# Shaping a nanobody against a sulfur carrier protein

The target is the molybdopterin synthase sulfur carrier subunit of Brockia lithotrophica: MSASSVRVRLFSAVAERVGAREVEVPYREGITVGEIRSALAERYPEARDLWEVSAFAVDEAYASDEDPVSPGSLVAVIPPVSGG

The starting binder is a nanobody, numbered sequentially along its chain: DVQLVESGGGLVQPGGSLRLSCAASGRTSSLLLMGWFRQAPGKEREFVVAINRGGTTYDAVSLEGRFTISRDNAKNTVYLQINSLRPEDTAVYYCASDIVLTIDGRIRPDSADYWGQGTLVTVSS

Folding the sequences together gives this model.
């Protein structure tokens, strides 16, 4: 069914570890960036080392875990660039 | 951009087999989750099967193991082997790429960034 969802775009190593470029997370009123991070970490443990260190952006602006996310927003997960 | 071209569709008898191919071209290095949807006459498009670059597969629950996906990353091509064909498998089969996962494991009918034009499979006596 078409419940509201949050679109989460994955980049670089996160996308490779998950094996997909985008994941939908069910929306609920008041959902925060931190709740989205936690849901992704629980569902995709294959990227466990990246979820806590990745920056989350909402509509192209970096956000903190306490920030709420609107149903029309695009969330991006951007892992740190590694020196090797 | 990315283009997906399906081939291999046709008319087959019940119990037969068919192998579909989907060749990707363009900016293919970004393609991660590729797979197949189908649309039977008068029905909604439905997810069939997908495979990521590492070989992990995602199957629709009701396929009974008759649909096998494989992938050749060097050729940017995915294949769908359909065995023990039944009349209800008659549909247009669409290749799709960057299929969107949902966290609960479902794949919605229109949840991909790129789509092919489709190849018709007809199963009839």
């Amino acid at each position: 069914m078409s419940a509201s969802s949050v679109r989460v775009r994955l980049f670089s190593a996160v996308a490779e570890r998950v094996g997909a470029r985008e994941v939908e997370v069910p929306y609920r009123e008041g959902i925060t960036v931190g709740e989205i991070r936690s849901a992704l970490a629980e569902r995709y443990p294959e990227a466990r080392d990246l979820w806590e260190v990745s920056a989350f952006a909402v509509d192209e602006a970096y956000a903190s875990d306490e920030d709420p996310v609107s149903p029309g927003s695009l969330v991006a997960v951007i892992p740190p660039v590694s020196g090797g | 951009d990315v283009q997906l071209v399906e081939s291999g569709g046709g008319l087959v008898q019940p119990g037969g087999s068919l192998r579909l191919s989907c060749a990707a071209s363009g900016r293919t290095s970004s393609l991660l989750l590729m797979g197949w949807f189908r649309q039977a006459p008068g029905k909604e498009r439905e997810f069939v099967v997908a495979i990521n670059r590492g070989g992990t597969t995602y199957d629709a629950v009701s396929l009974e193991g008759r649909f096998t996906i494989s992938r050749d990353n060097a050729k940017n091509t995915v294949y769908l082997q359909i065995n023990s064909l039944r009349p209800e498998d008659t549909a247009v089969y669409y290749c799709a790429s960057d299929i969107v996962l949902t966290i609960d494991g479902r794949i919605r009918p229109d949840s991909a960034d790129y789509w092919g034009q489709g190849t018709l499979v007809t199963v009839s006596s």

The site follows the target's A15 and E16 through a loop (G19 to R21) into a strand (E22 to P26), with R9, A39, L40, R43 and Y44 nearby. The binder's CDR1 and CDR2 meet the loop, while CDR3 pairs with the strand through backbone hydrogen bonds. All structures and changes in binding here come from computation, not experiment. Each design is compared with its parent, the best sequence so far.

## CDR3 and its neighbours along the strand

I99L/I103T is predicted to be severely damaging. Binder I99 only grazes the target, but I103 hydrogen-bonds to the E24 backbone and nestles among target P26, A39, L40 and R43. The variant has no reliable pose; polar threonine may suit this largely nonpolar patch poorly.

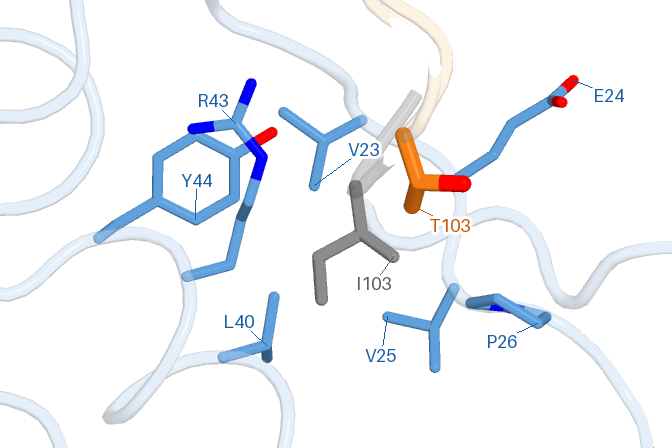
I103T near target P26, L40 and R43, with the old side chain gray, the new one orange and target residues blue. Throughout, dashed lines are the polar contacts of just the one model drawn; a bond that most other predictions lack is treated as absent in the text.

With L32Q/I99L/D113Y, predicted affinity falls. Glutamine keeps binder L32's contacts with target G19, A20 and R21 but loses A15, and L99 remains peripheral. Y113 trades a salt bridge with target R9 for hydrogen bonds to R9 and E22. Either loss could outweigh the small packing gains elsewhere.

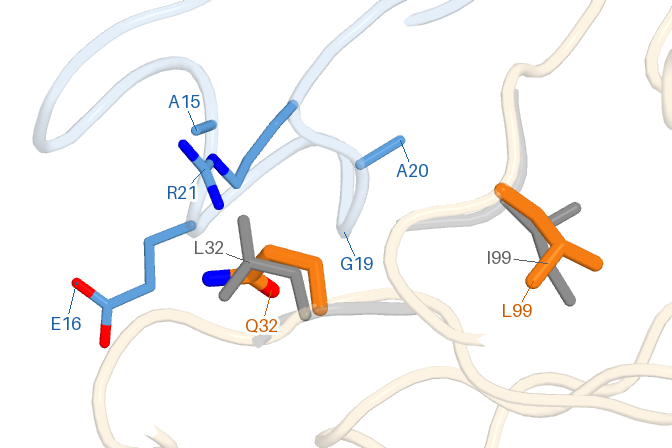
L32Q and I99L beside target A15, G19, A20 and R21.

S30G/V100M/I103L is less likely to bind, by the model. G30 retains the backbone hydrogen bond to target R21, but M100 loses valine's contact with E24. L103 keeps its hydrogen bonds while shifting from target A39 and L40 toward V23 and V25, so shape may matter as well as hydrophobicity.

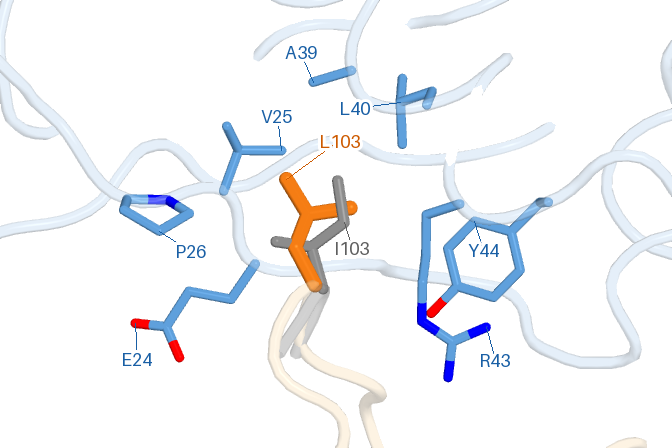
I103L among target V25, P26, L40 and R43.

L32P/I103Y is predicted to be strongly deleterious, and the model cannot place it confidently. Proline could distort CDR1 where it covers target A15 to R21, and tyrosine may be too bulky beside P26 and R43.

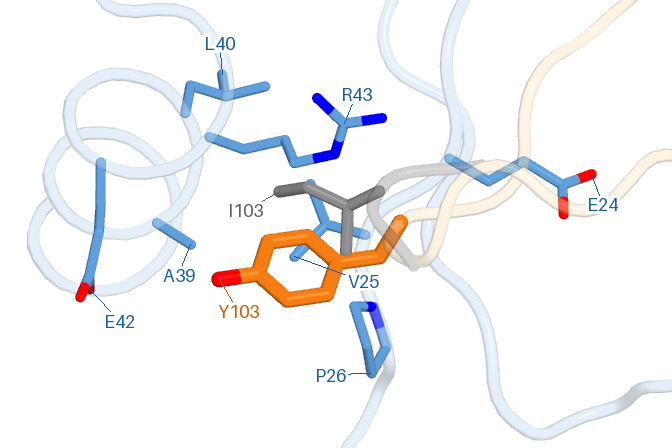
I103Y near target P26, A39 and R43.

## CDR1 over the target loop

Predicted affinity drops sharply for L31R/L33Y. In the parent, L31 skims target R21 and L33 rests against A20. With no dependable new pose, repulsion from R21 and crowding at A20 are only possible explanations.

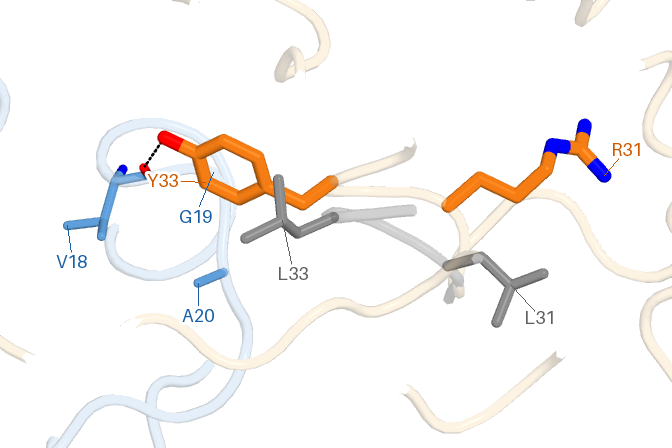
L31R and L33Y by target V18, G19 and A20.

L31Y/L32G/L33M is also far less likely to bind, by the model, and its placement is uncertain. Glycine removes the side chain spanning target A15 to R21, a plausible cost, though both neighbours change too.

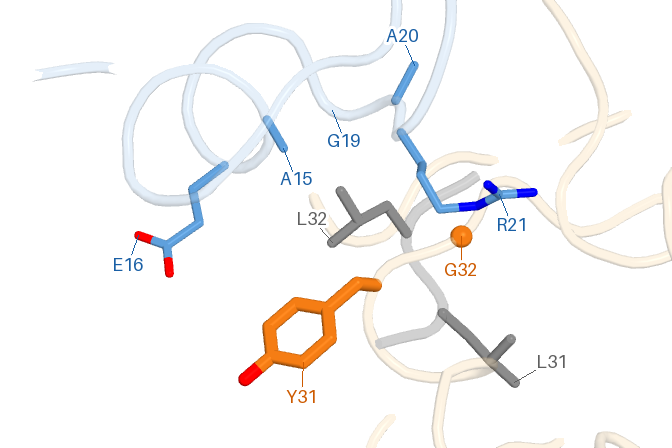
L31Y and L32G near target A15, A20 and R21.

## The strand and its flanks

I103H/D113E is predicted to be highly damaging and yields no trustworthy complex. Glutamate preserves the charge that pairs with target R9, whereas histidine brings a polar ring to the P26 patch, chemically the greater disturbance.

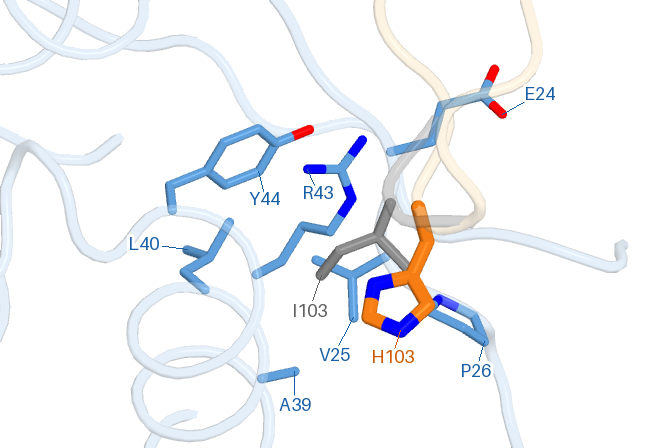
I103H beside target P26, L40 and R43.

For L101R/T102D, predicted affinity falls steeply. Binder L101 lies against target A20 and Y44 and pairs with the E22 and E24 backbone; T102 brushes E24. No clear pose emerges, perhaps because arginine disrupts nonpolar packing or aspartate repels E24.

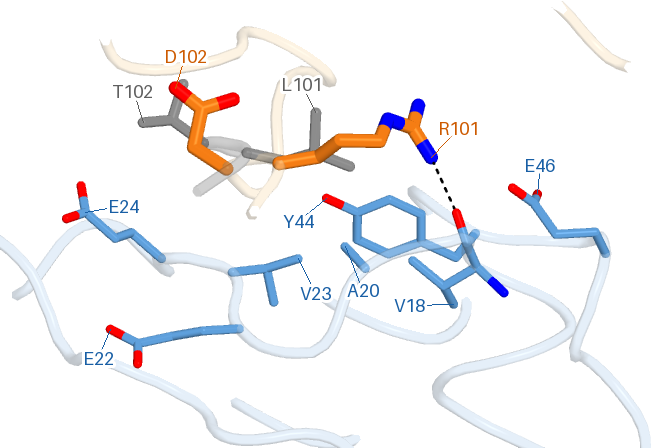
L101R and T102D near target A20, E24 and Y44.

Y58I/I103V/D113E is predicted to be beneficial and becomes the parent. V103 keeps the backbone bond to target E24 and sits against V25, P26 and R43, giving up A39, L40 and the hydrogen bond to R43. Neither I58, whose predecessor grazed target V18, nor E113 makes a steady contact here. The contacts do not explain the gain. Since D113E also accompanied I103H, histidine looks the likelier culprit in that design.

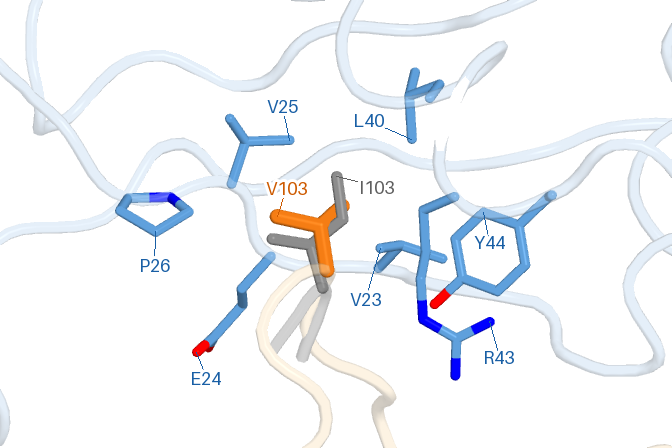
I103V among target V25, P26 and R43.

Predicted affinity rises again with L32I/T102S, which is carried forward as the new parent. I32 covers the same target residues as leucine, while S102 replaces threonine's packing against E24 with a hydrogen bond to its backbone. Elsewhere, binder R53 gains a salt bridge with target E16 and D104 reaches P26, although L101 loses a contact with V23. The added polar interactions may help, but neither substitution is tested alone.

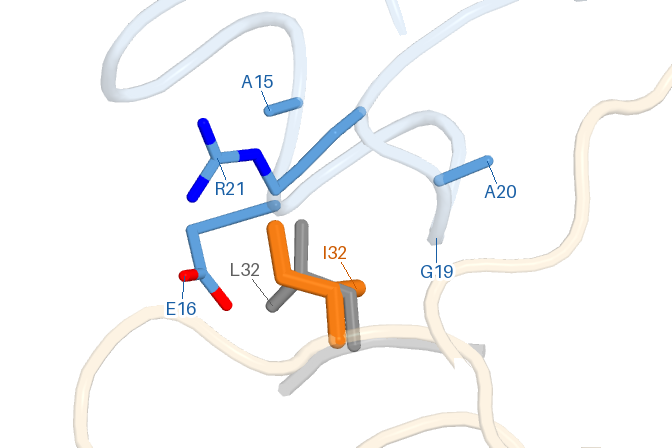
L32I against target A15, G19, A20 and R21.

## The rim of the interface

S30M/D104I is predicted to be deleterious. Binder position 30 now only grazes target R21 with either side chain, and I104 touches P26 as aspartate does. The larger nonpolar residues add no partners, and S102 loses its hydrogen bond to target E24, which may account for the decline.

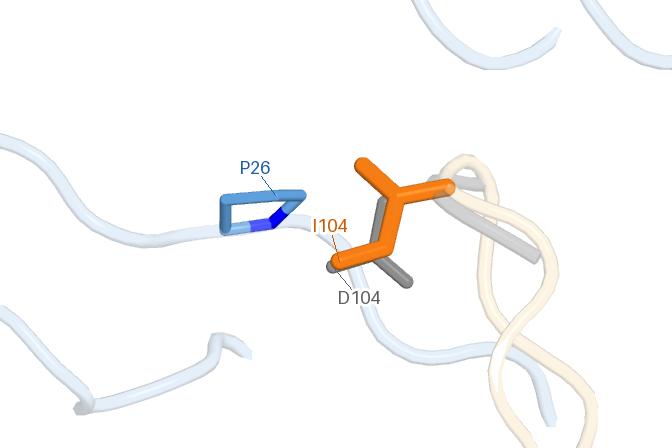
D104I next to target P26.

By the model, S30R/N52L is much less likely to bind, with no settled docking position. Arginine puts positive charge near target R21, and leucine replaces the polar N52 that lies against G19; either could be responsible.

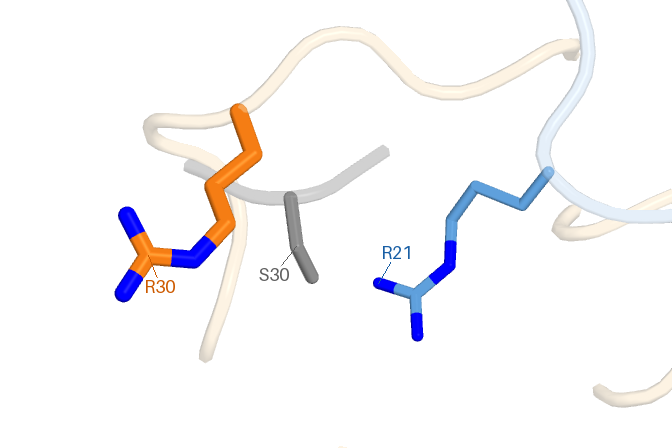
S30R near target R21, with the variant overlaid on the parent's pose.

## The middle of CDR3 and its supporting contacts

D98V/V100P/S102K is predicted to be very damaging, leaving the pose unresolved. It removes the acid that pairs with target R21 and the hydroxyl suited to bonding with E24. Proline could also bend the binder segment that follows the target strand.

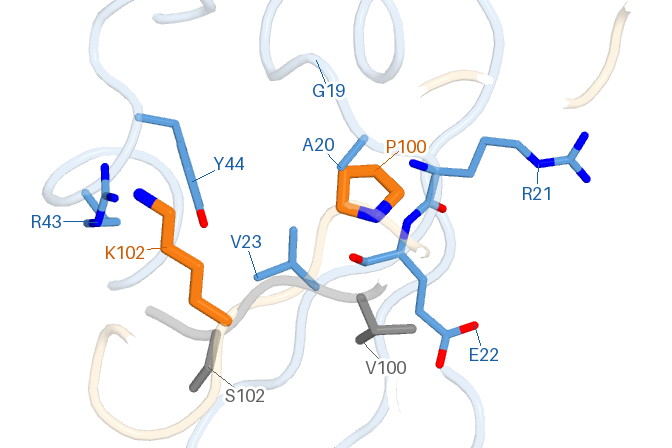
V100P and S102K near target R21, E22 and V23, overlaid on the parent's pose.

V100Y/E113Y brings a large fall in predicted affinity. Y100 still touches target E22 and E24 but loses V23. E113, which does form a salt bridge with target R9 in this parent, gives way to a tyrosine hydrogen-bonded to R7 and E22. As with D113Y, hydrogen bonds seem a poor exchange for the charge pair, though both designs carry other substitutions.

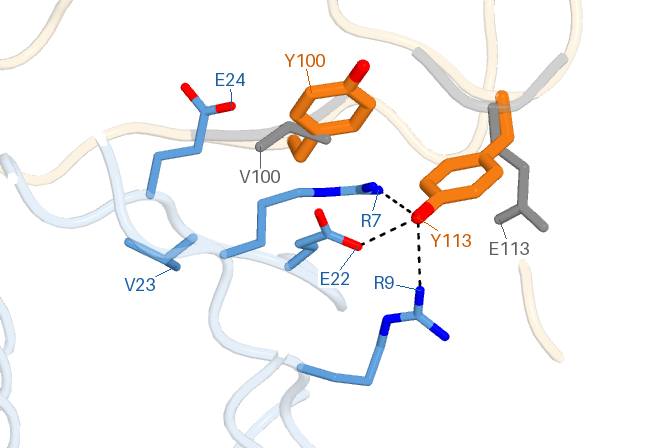
V100Y and E113Y beside target R7, R9, E22 and E24.

The model rates N52G/V100M far less likely to bind and finds no convincing pose. Glycine removes the side chain touching target G19, and methionine may fit along E22 to E24 less neatly than compact valine.

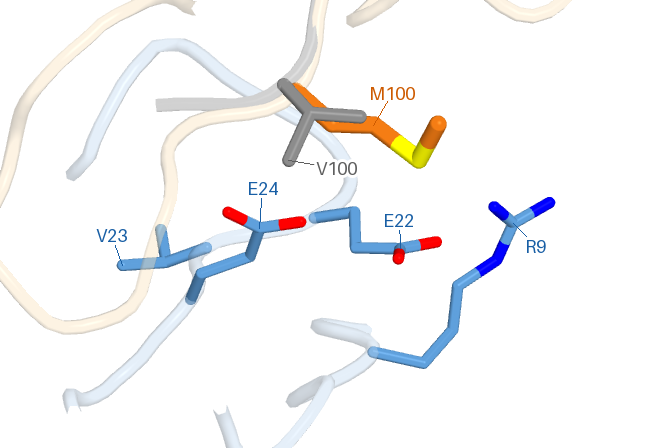
V100M near target E22, V23 and E24, overlaid on the parent's pose.

Predicted affinity plunges with I32G/V103N, whose binding mode is uncertain. Both ends of the interface lose nonpolar bulk: glycine cannot cover target A15 to R21, and asparagine presents an amide to V25 and P26.

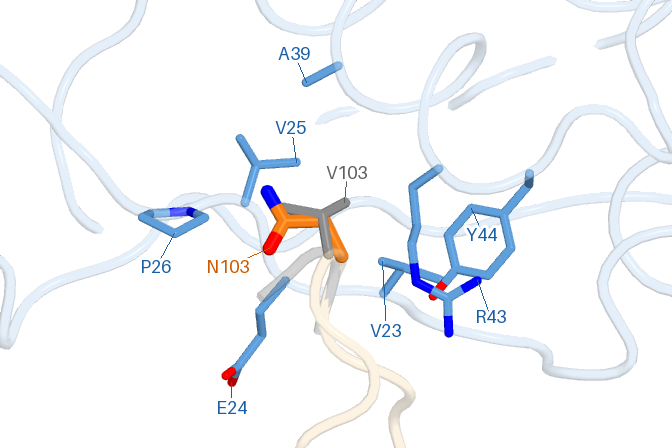
V103N by target V25, P26 and R43, overlaid on the parent's pose.

R53G/L101G/V103A is predicted to be severely deleterious and cannot be positioned reliably. It deletes the partner of target E16 and shrinks the side chains that meet Y44 and P26. The backbone could still pair in principle, so side-chain support is probably needed too.

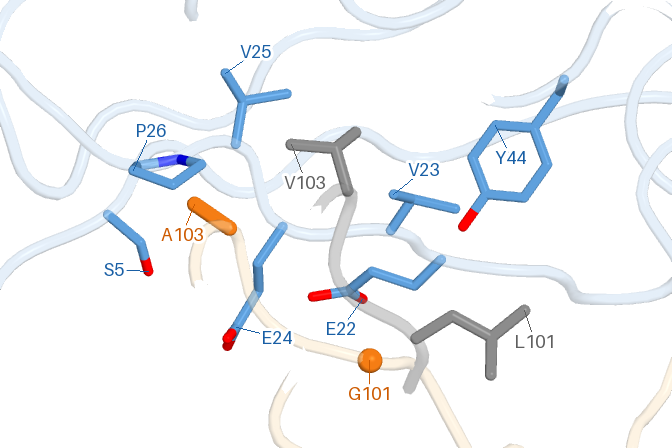
L101G and V103A near target V23, P26 and Y44, overlaid on the parent's pose.

R53N/L101Q/R108E is much less likely to bind, according to the model. The salt bridges to target E16 and E24 vanish, and E108 would be expected to repel E24. Q101 keeps the backbone bond to E24 and gains a hydrogen bond to R43, but loses A20, Y44 and the pairing with E22. Binder D104 also leaves P26. Lost charge pairs and lost packing probably both contribute.

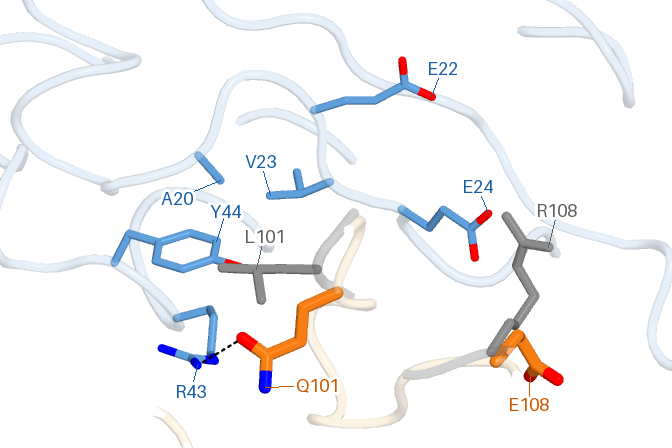
L101Q and R108E near target A20, E24, R43 and Y44.

With N52S/S102Y/D104L, predicted affinity falls a long way and no firm pose remains. Tyrosine may be too large for serine's place against the target E24 backbone, but the changes beside G19 and P26 cannot be excluded.

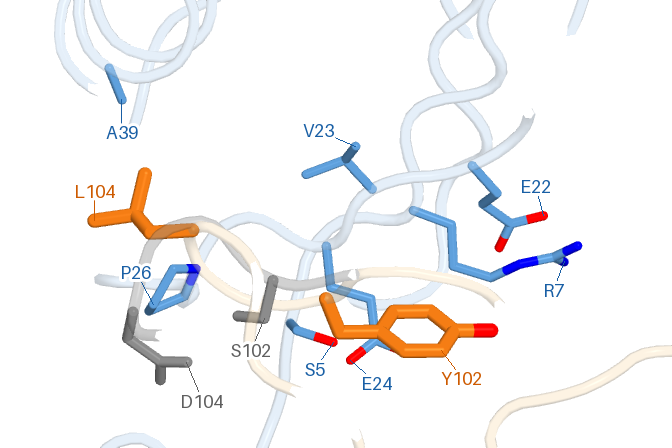
S102Y and D104L near target E24 and P26, overlaid on the parent's pose.

## What this target wants from a binder

The best design carries L32I/Y58I/T102S/I103V/D113E and is predicted to bind better than the start, with a moderately confident interface: DVQLVESGGGLVQPGGSLRLSCAASGRTSSLILMGWFRQAPGKEREFVVAINRGGTTIDAVSLEGRFTISRDNAKNTVYLQINSLRPEDTAVYYCASDIVLSVDGRIRPDSAEYWGQGTLVTVSS

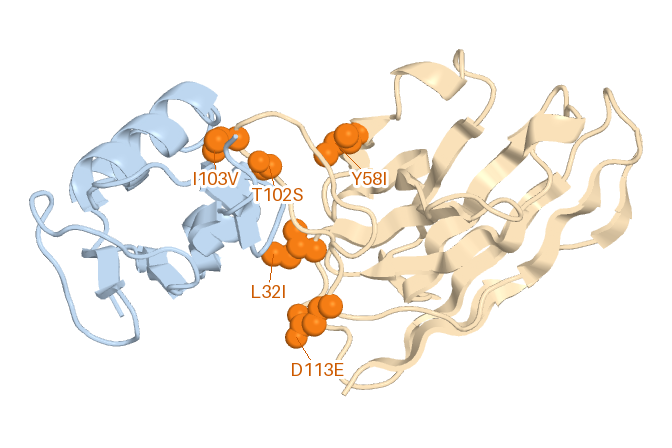
The final complex, with the target pale blue, the binder pale orange and side chains that differ from the start as orange spheres.

Because substitutions always come in groups, preferences at single positions are inferences. The predictions favor a CDR3 that pairs with the target's E22 and E24 backbone through binder positions 101 and 103. They support it with compact aliphatic side chains: valine at 100, leucine at 101 against target A20 and Y44, and valine or isoleucine at 103 against P26 and R43. A small hydroxyl at 102 fits between them. Over the target loop, they favor isoleucine or leucine at binder position 32, leucine at 33 and asparagine at 52.

Around this core, the favored design matches charges: binder R53 to target E16, D98 to R21, R108 to E24 and E113 to R9. The predictions argue against designs that remove these pairs, put glycine or proline at packing positions, place polar side chains at 101 or 103, or crowd aromatic rings along the strand.